# Shaping a minibinder for a Thiothrix LprI-like protein

How can a small protein cover exposed methionines and aromatic rings while also satisfying the charged and amide groups beside them? Burying oily surface is generally favorable, but polar groups stripped of water need new partners. This is the problem posed by a largely helical site on our target, a lysozyme inhibitor LprI-like N-terminal domain-containing protein from Thiothrix.

Target sequence: MHQYFAPVAAAMLLATSAQARDAMNTIDLNTESCLSTNQSTAGMLECFTHAEQEWDTELNRVYKALQSKLKPAGQDALKQAQRAWIAHRDKEFELINAVHAQLDGTMWIAVMANKRADVVKGRAMALQAYFDLLTEGEPS

The 66-residue binder meets it with an N-terminal loop and two helices.

Starting binder: DDEPLTIEELERQMAAYLAKMRELAEKSSPEDAEAIEALVADNLKDFRRLYRAFLARQEKEERKKQ

Predicted structure:
């Protein structure tokens, strides 16, 4: 018995720019829907914490998509830039938390969580813009 | 008890913040006042997001009473 292990080519589904915009719009719509029905301090915090998680998932998706369009030198630059951004994100989160903990009122707990989610969203959008640039002339 | 915030409470907290930041800007250099105004604009964006969601719920509840 000879087992010929041909590699199974995994079909990598790369989202188009339009599909990525739809996914990003859906995240924002989900957050708005969550906030309209969850207006306690804990509820709003949970809405924005979930939004941060959704943006982190989107960031990971767009990172892989952008990586797939880069040559090896560009892939190394992307990896190093992302490592630096993660370190910056963690410090920015610390600053966001420290500032808003000094503000009076529980609304600022929700605002603080929204600002953390927005930090992740901004990075996902920045990487998506690079991907869009590299795929601008590709057929749909 | 994690009860819903009221729209009036959101407005009160934001009004207190704006008054504080206005006073700080008036005592500051033009450069620092400009940085304070940018910070306020960013927090107004977040406030409007919350305010919009609170208004949407209030409108739904008013329609259910009709």
């Amino acid at each position: 018995m000879h087992q010929y292990f041909a590699p199974v080519a995994a079909a990598m589904l790369l989202a188009t720019s339009a599909q990525a915009r739809d996914a990003m719009n859906t995240i924002d719509l989900n957050t708005e829907s969550c906030l309209s029905t969850n207006q306690s301090t804990a509820g709003m915090l949970e809405c924005f914490t979930h939004a941060e998680q959704e943006w982190d998932t989107e960031l990971n998706r767009v990172y892989k998509a952008l990586q797939s369009k880069l040559k090896p030198a560009g892939q190394d630059a992307l990896k190093q830039a992302q490592r630096a951004w993660i370190a910056h994100r963690d410090k920015e989160f610390e600053l966001i938390n420290a500032v808003h903990a000094q503000l009076d009122g529980t609304m600022w707990i929700a605002v603080m969580a929204n600002k953390r989610a927005d930090v992740v969203k901004g990075r996902a959008m920045a990487l998506q813009a690079y991907f869009d640039l590299l795929t601008e002339g590709e057929p749909s | 008890d994690d009860e819903p915030l009221t729209i009036e409470e959101l407005e009160r907290q934001m009004a207190a913040y704006l008054a504080k930041m206005r006073e700080l800007a008036e005592k500051s250099s033009p450069e620092d006042a400009e940085a304070i105004e940018a910070l306020v604009a960013d927090n107004l964006k977040d406030f409007r997001r919350l305010y919009r969601a609170f208004l949407a719920r209030q409108e739904k509840e008013e329609r259910k009473k009709q």

All structures and binding effects here are model predictions, not experimental findings. Each mutant is built on and compared with the template, the best design so far.

## D2I, Y17W, F54Y and R57S

In the binder's loop, D2 hydrogen-bonds to target S40, T41 and A42. Y17 in helix 1 rests on target W108. In helix 2, F54 covers target Q39 and M44, and R57 meets target S36 and Q39. Would this mutant bind better or worse than the template?

Far worse, the prediction says, and no reliable complex emerges. Isoleucine cannot make aspartate's side-chain hydrogen bonds, but any of the substitutions could be responsible.

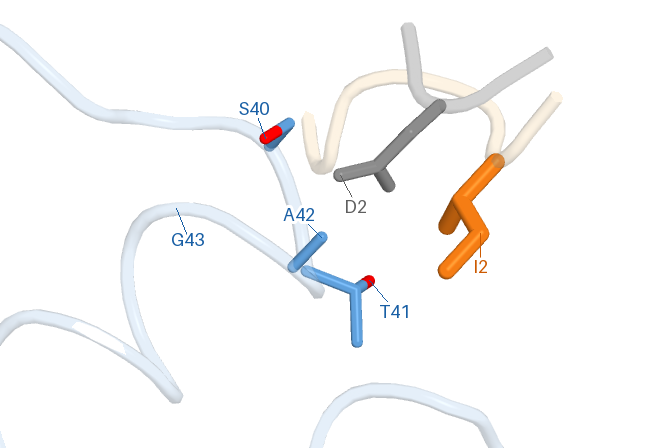
D2I beside target S40, T41, A42 and G43, with the old side chain gray, the new one orange and target residues blue. Throughout, dashed lines are the polar contacts of just the one model drawn; some don't hold up in repeat predictions, and the text doesn't count them.

## P4E, L10F, N43D and F54M

Loop residue P4 grazes the target, while L10 in helix 1 touches target M107. In helix 2, N43 meets target W108 and hydrogen-bonds to target K115, and F54 covers target Q39 and M44. Do these substitutions damage the interface?

Yes, predicted binding suffers greatly. The binder cannot be placed with confidence, so there are no contacts to explain why.

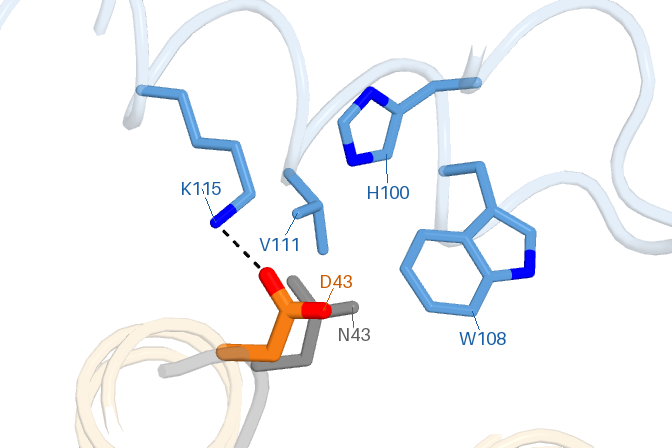
N43D with target H100, W108, V111 and K115.

## N43H, D46S, R52K and A53G

Along helix 2, N43 contacts target W108 and K115. Binder D46 pairs with that lysine but sits near the like charge of target D118. R52 pairs with target E32, and A53 leans on target L35. Would this mutant hold on more firmly?

Yes, more firmly in the model, and it becomes the template. H43 hydrogen-bonds to target H100 and still touches target W108. S46 retains contacts with target V111 and N114, K52 keeps the salt bridge, and G53 makes little contact. Binder R49 now pairs with target D118, and F47 reaches target W108 and V111. Relief of charge repulsion may contribute, though no substitution is tested alone.

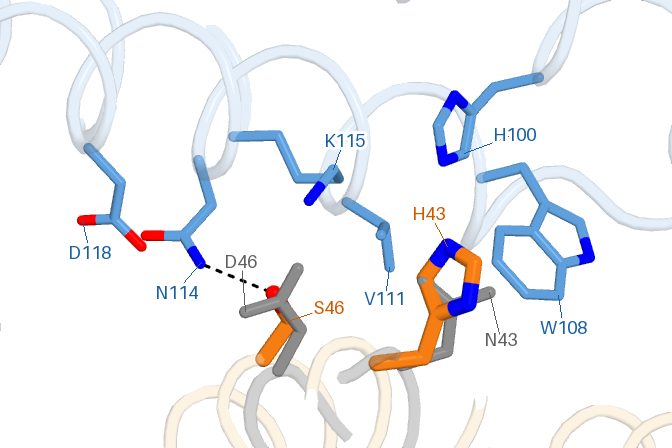
D46S and N43H among target H100, W108, V111, N114, K115 and D118.

## Q13Y, R49F, F54A and R57A

Q13 in helix 1 hydrogen-bonds to the target backbone at T106 and M107. Binder R49 pairs with target D28 and D118, while F54 and R57 touch target Q39. Is this mutant a stronger binder?

No, it is predicted to be much weaker, with no dependable bound arrangement. Giving up polar contacts and packing together is a plausible cause.

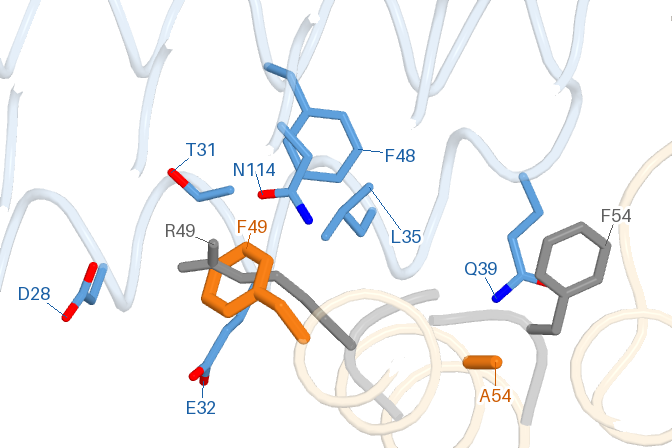
R49F and F54A near target D28, L35, Q39, F48 and N114.

## F54H and R57L

Both binder residues lie against target Q39, and F54 also reaches target M44. Would replacing them improve or weaken binding?

Neither: predicted binding is about the same, and the template stays. H54 and L57 both touch target Q39, while binder L5 and L50 pick up target M44, perhaps compensating for the lost phenylalanine contact.

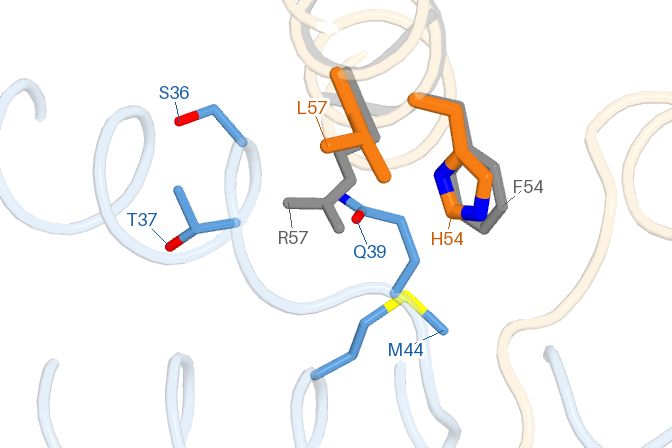
R57L and F54H beside target S36, T37, Q39 and M44.

## D1A, L5Y, L50F and F54Y

In the binder's loop, D1 skims target T41, and L5 touches target M107 while bonding backbone to backbone with target Q39. In helix 2, L50 sits on target F48 and A110, and F54 on target Q39 and M44. Does this set harm the interface?

Yes, computed binding falls sharply. A1 makes no lasting contact, Y5 adds hydrogen bonds to target T41, T106 and M107, F50 spreads onto target M44 and V111, and Y54 keeps only target Q39. Binder Q13 loses its contact with target G105 and its bond to the M107 backbone. The larger rings may displace useful interactions as they add their own.

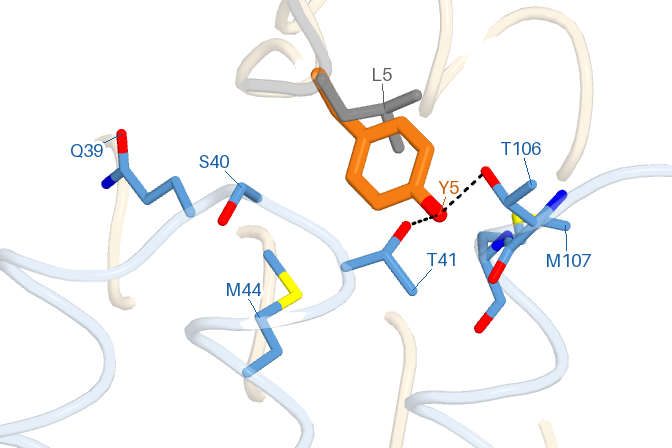
L5Y with target Q39, T41, M44, T106 and M107.

## R49N and R57K

Besides its salt bridges, binder R49 lies across target L35 and F48 and hydrogen-bonds to target N114. R57 touches target Q39. Would shorter side chains give a firmer hold?

No, the predicted hold is far looser. N49 keeps only the hydrogen bond, K57 shifts to target S36, and binder K52 loses its salt bridge. Asparagine's lack of reach and charge may matter, although the lysine could share the blame.

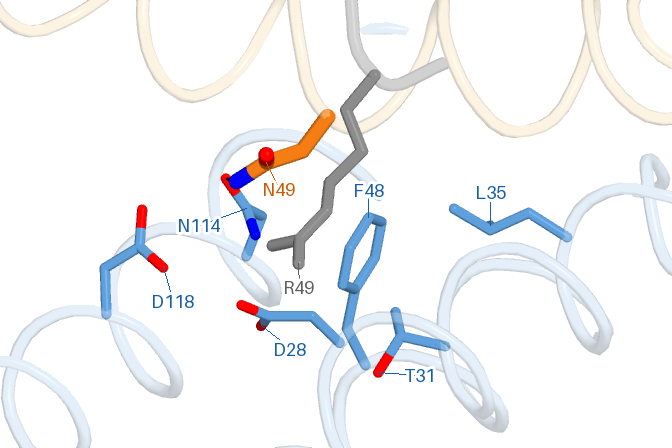
R49N among target D28, L35, F48, N114 and D118.

## D1H, Y17W, S46Q and G53N

Binder D1 and G53 only brush the target. Y17 rests on target W108, and S46 sits against target V111 and N114. Does enlarging all four make a stronger binder?

No, a far weaker one is predicted, without a trustworthy complex. Crowding at binder positions 46 and 53 is possible but unconfirmed.

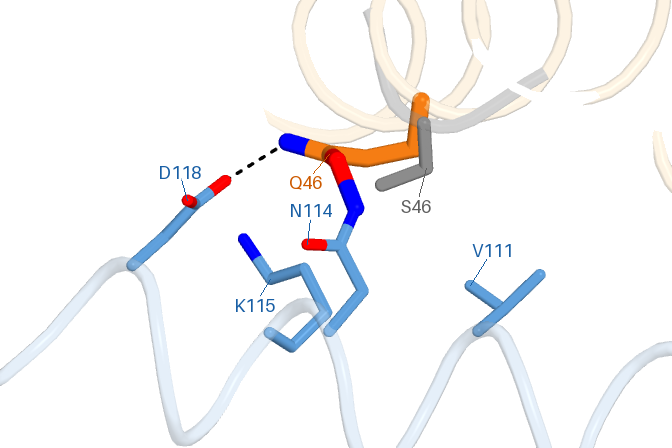
S46Q beside target V111, N114, K115 and D118.

## Q13N, Y17H, F54A and R57D

Binder Q13 and Y17 contact the target stretch from G105 to W108, while F54 and R57 meet target Q39. Would this mutant fare better or worse?

Much worse by prediction, and its placement is uncertain. Every side chain gets smaller, which may loosen both helices at once.

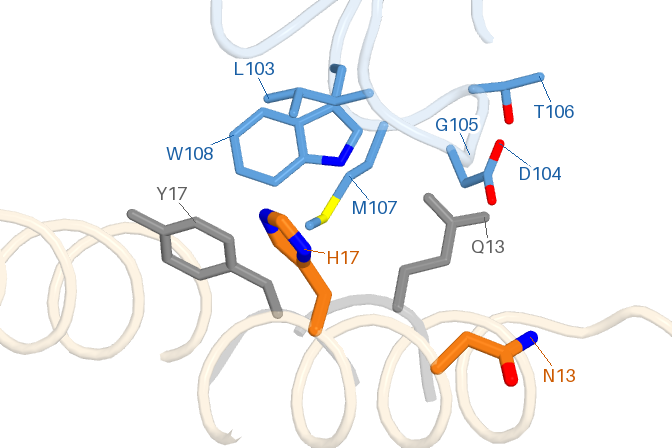
Q13N and Y17H, overlaid on the template's pose, with target residues L103 through W108.

## Y17F, H43L, R49L and G53Y

Binder Y17 and H43 touch target W108, and H43 also bonds to target H100. R49 pairs with target D28 and D118, and G53 grazes target L35. Do more hydrophobic side chains damage this interface?

Yes, modelled binding suffers badly. F17 adds target L103, L43 moves to target M112, L49 keeps only target F48, and Y53 meets target L35 and S36. The new packing apparently cannot repay the lost hydrogen bonds and salt bridges.

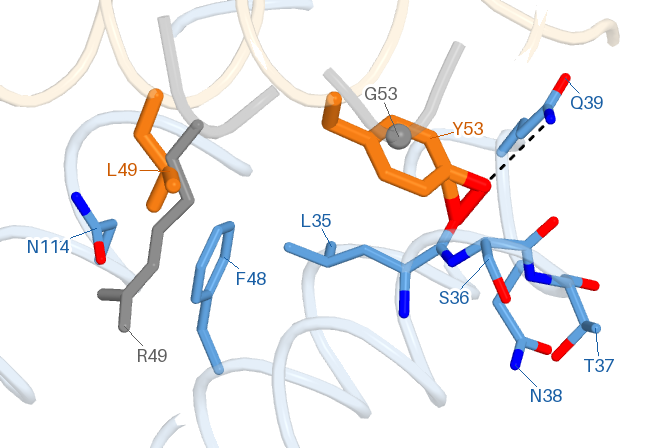
R49L and G53Y near target L35, S36, Q39, F48 and N114.

## F47Q, R49Y, K52N and F54Y

In helix 2, F47 covers target M107, W108 and V111, R49 and K52 pair with target acids, and F54 touches target Q39 and M44. Would this mutant grip more tightly?

No, it is expected to grip far less tightly, and no convincing complex appears. Removing a hydrophobic contact along with two positive charges could explain this.

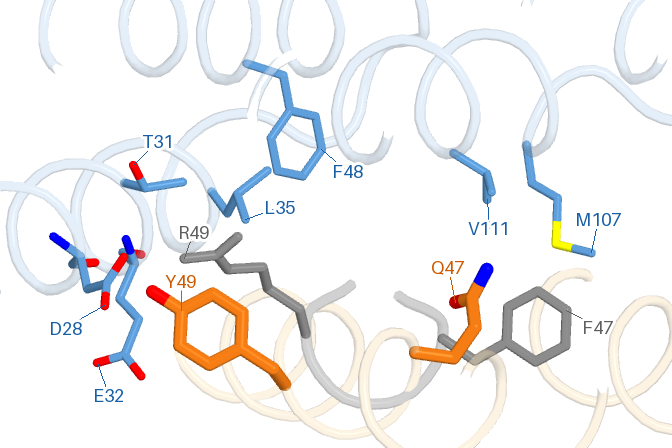
R49Y and F47Q, overlaid on the template's pose, with target D28, E32, F48, M107 and V111.

## D1Y, F47L, K52I and F54A

Binder D1 skims target T41, F47 covers the patch around target M107, K52 pairs with target E32, and F54 meets target Q39 and M44. Is this a stronger binder?

No, it is predicted to be weaker. Y1 finds target I109 and L47 keeps target M107 and V111, but I52 loses the salt bridge and A54 has no stable contact. Those losses probably outweigh the gains.

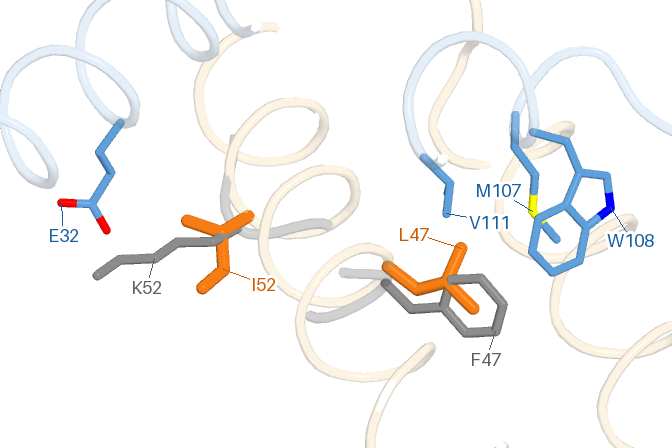
F47L and K52I with target E32, M107, W108 and V111.

## L5M and F47W

From the loop and helix 2, binder L5 and F47 converge on target M107, with F47 also touching target W108 and V111. Would this pair of substitutions bind better or worse?

Better, according to the prediction, and both enter the template. M5 keeps the backbone bond to target Q39 and touches target T106 as well as M107. W47 contacts only target M107. Binder L50 gains target M44, while R49 loses its pairing with target D118. A better fit around the target's methionines is plausible, but neither substitution can be credited alone.

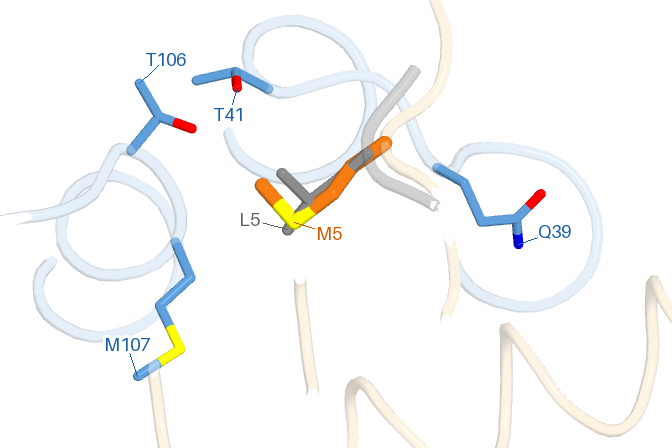
L5M beside target Q39, T41, T106 and M107.

## E3R and R57G

Binder loop residue E3 hardly reaches target S40, whereas R57 now both touches and hydrogen-bonds to target Q39. Does changing them hurt the interface?

Yes, predicted binding drops steeply. R3 and G57 make only glancing contacts, and binder L50 loses target M44. Glycine removes the side chain against target Q39 and may also destabilize the helix.

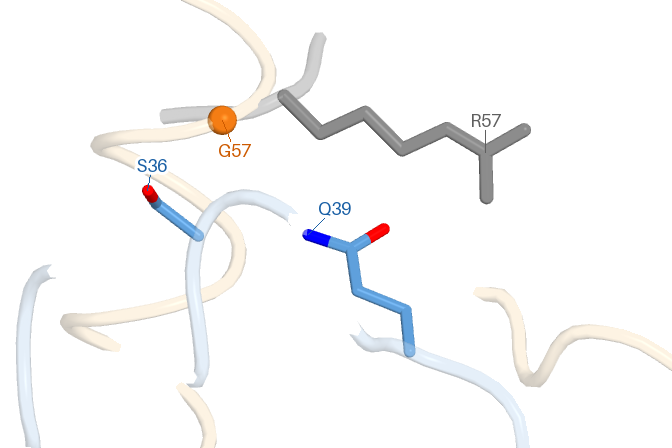
R57G with target S36 and Q39.

## S28A and R57G

Binder S28 lies in a loop without steady target contact, while R57 engages target Q39. Would this combination hold more firmly?

No, much less firmly in the model. A28 stays out of the interface, and G57 only brushes target S36 and Q39. Two large setbacks sharing R57G point toward that substitution.

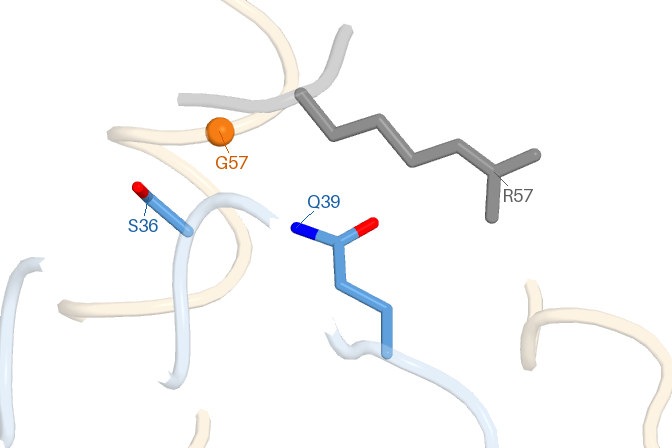
R57G next to target S36 and Q39.

## D1N and E3R

At the binder's N-terminus, D1 has no lasting target contact and E3 grazes target S40. Does replacing these acids yield a stronger binder?

No, predicted binding is weaker. Neither new residue engages the target appreciably, and binder L50 again loses target M44. Direct contacts offer little explanation.

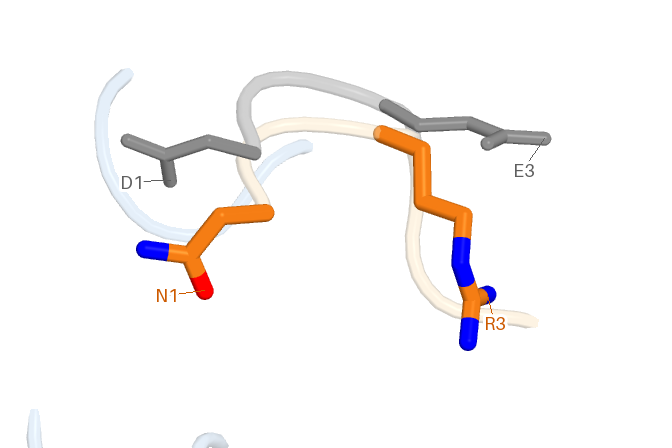
E3R and D1N, with no target residue near enough to draw.

## What this target wants from a binder

The best design carries L5M, N43H, D46S, F47W, R52K and A53G. It has a confidently modelled interface and is predicted to bind far better than the start.

Final binder: DDEPMTIEELERQMAAYLAKMRELAEKSSPEDAEAIEALVADHLKSWRRLYKGFLARQEKEERKKQ

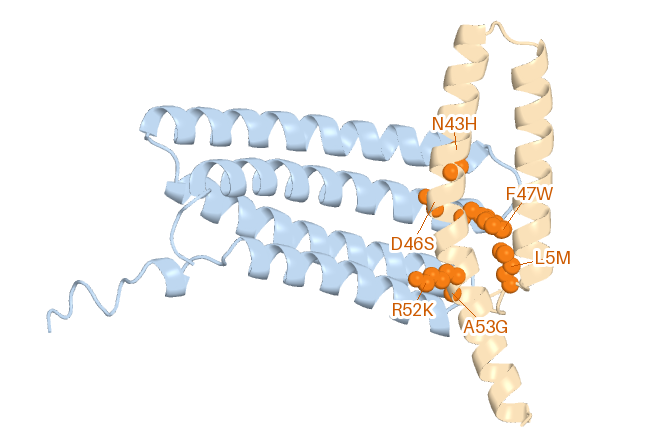
The final complex, with the target pale blue, the binder pale orange and side chains that differ from the start as orange spheres.

The predictions favor a hydrophobic cluster around target M107, supplied by binder M5, L10, M14 and W47, with Q13 bonding to the nearby target backbone. Binder Y17 and H43 set rings against target W108, and L50 covers target M44, F48 and A110.

At the polar contacts, they favor binder H43 bonding to target H100, small neutral S46 and long cationic R49 bonding to target N114, and acidic D42 pairing with target K115. Binder positions 54 and 57 appear to need side chains that reach target Q39: phenylalanine with arginine, or histidine with leucine.

The predictions argue against glycine at binder position 57, replacing R49, stripping the N-terminal acids, and adding bulk at the expense of existing hydrogen bonds. Because every mutant combines substitutions, each single-position preference remains an inference.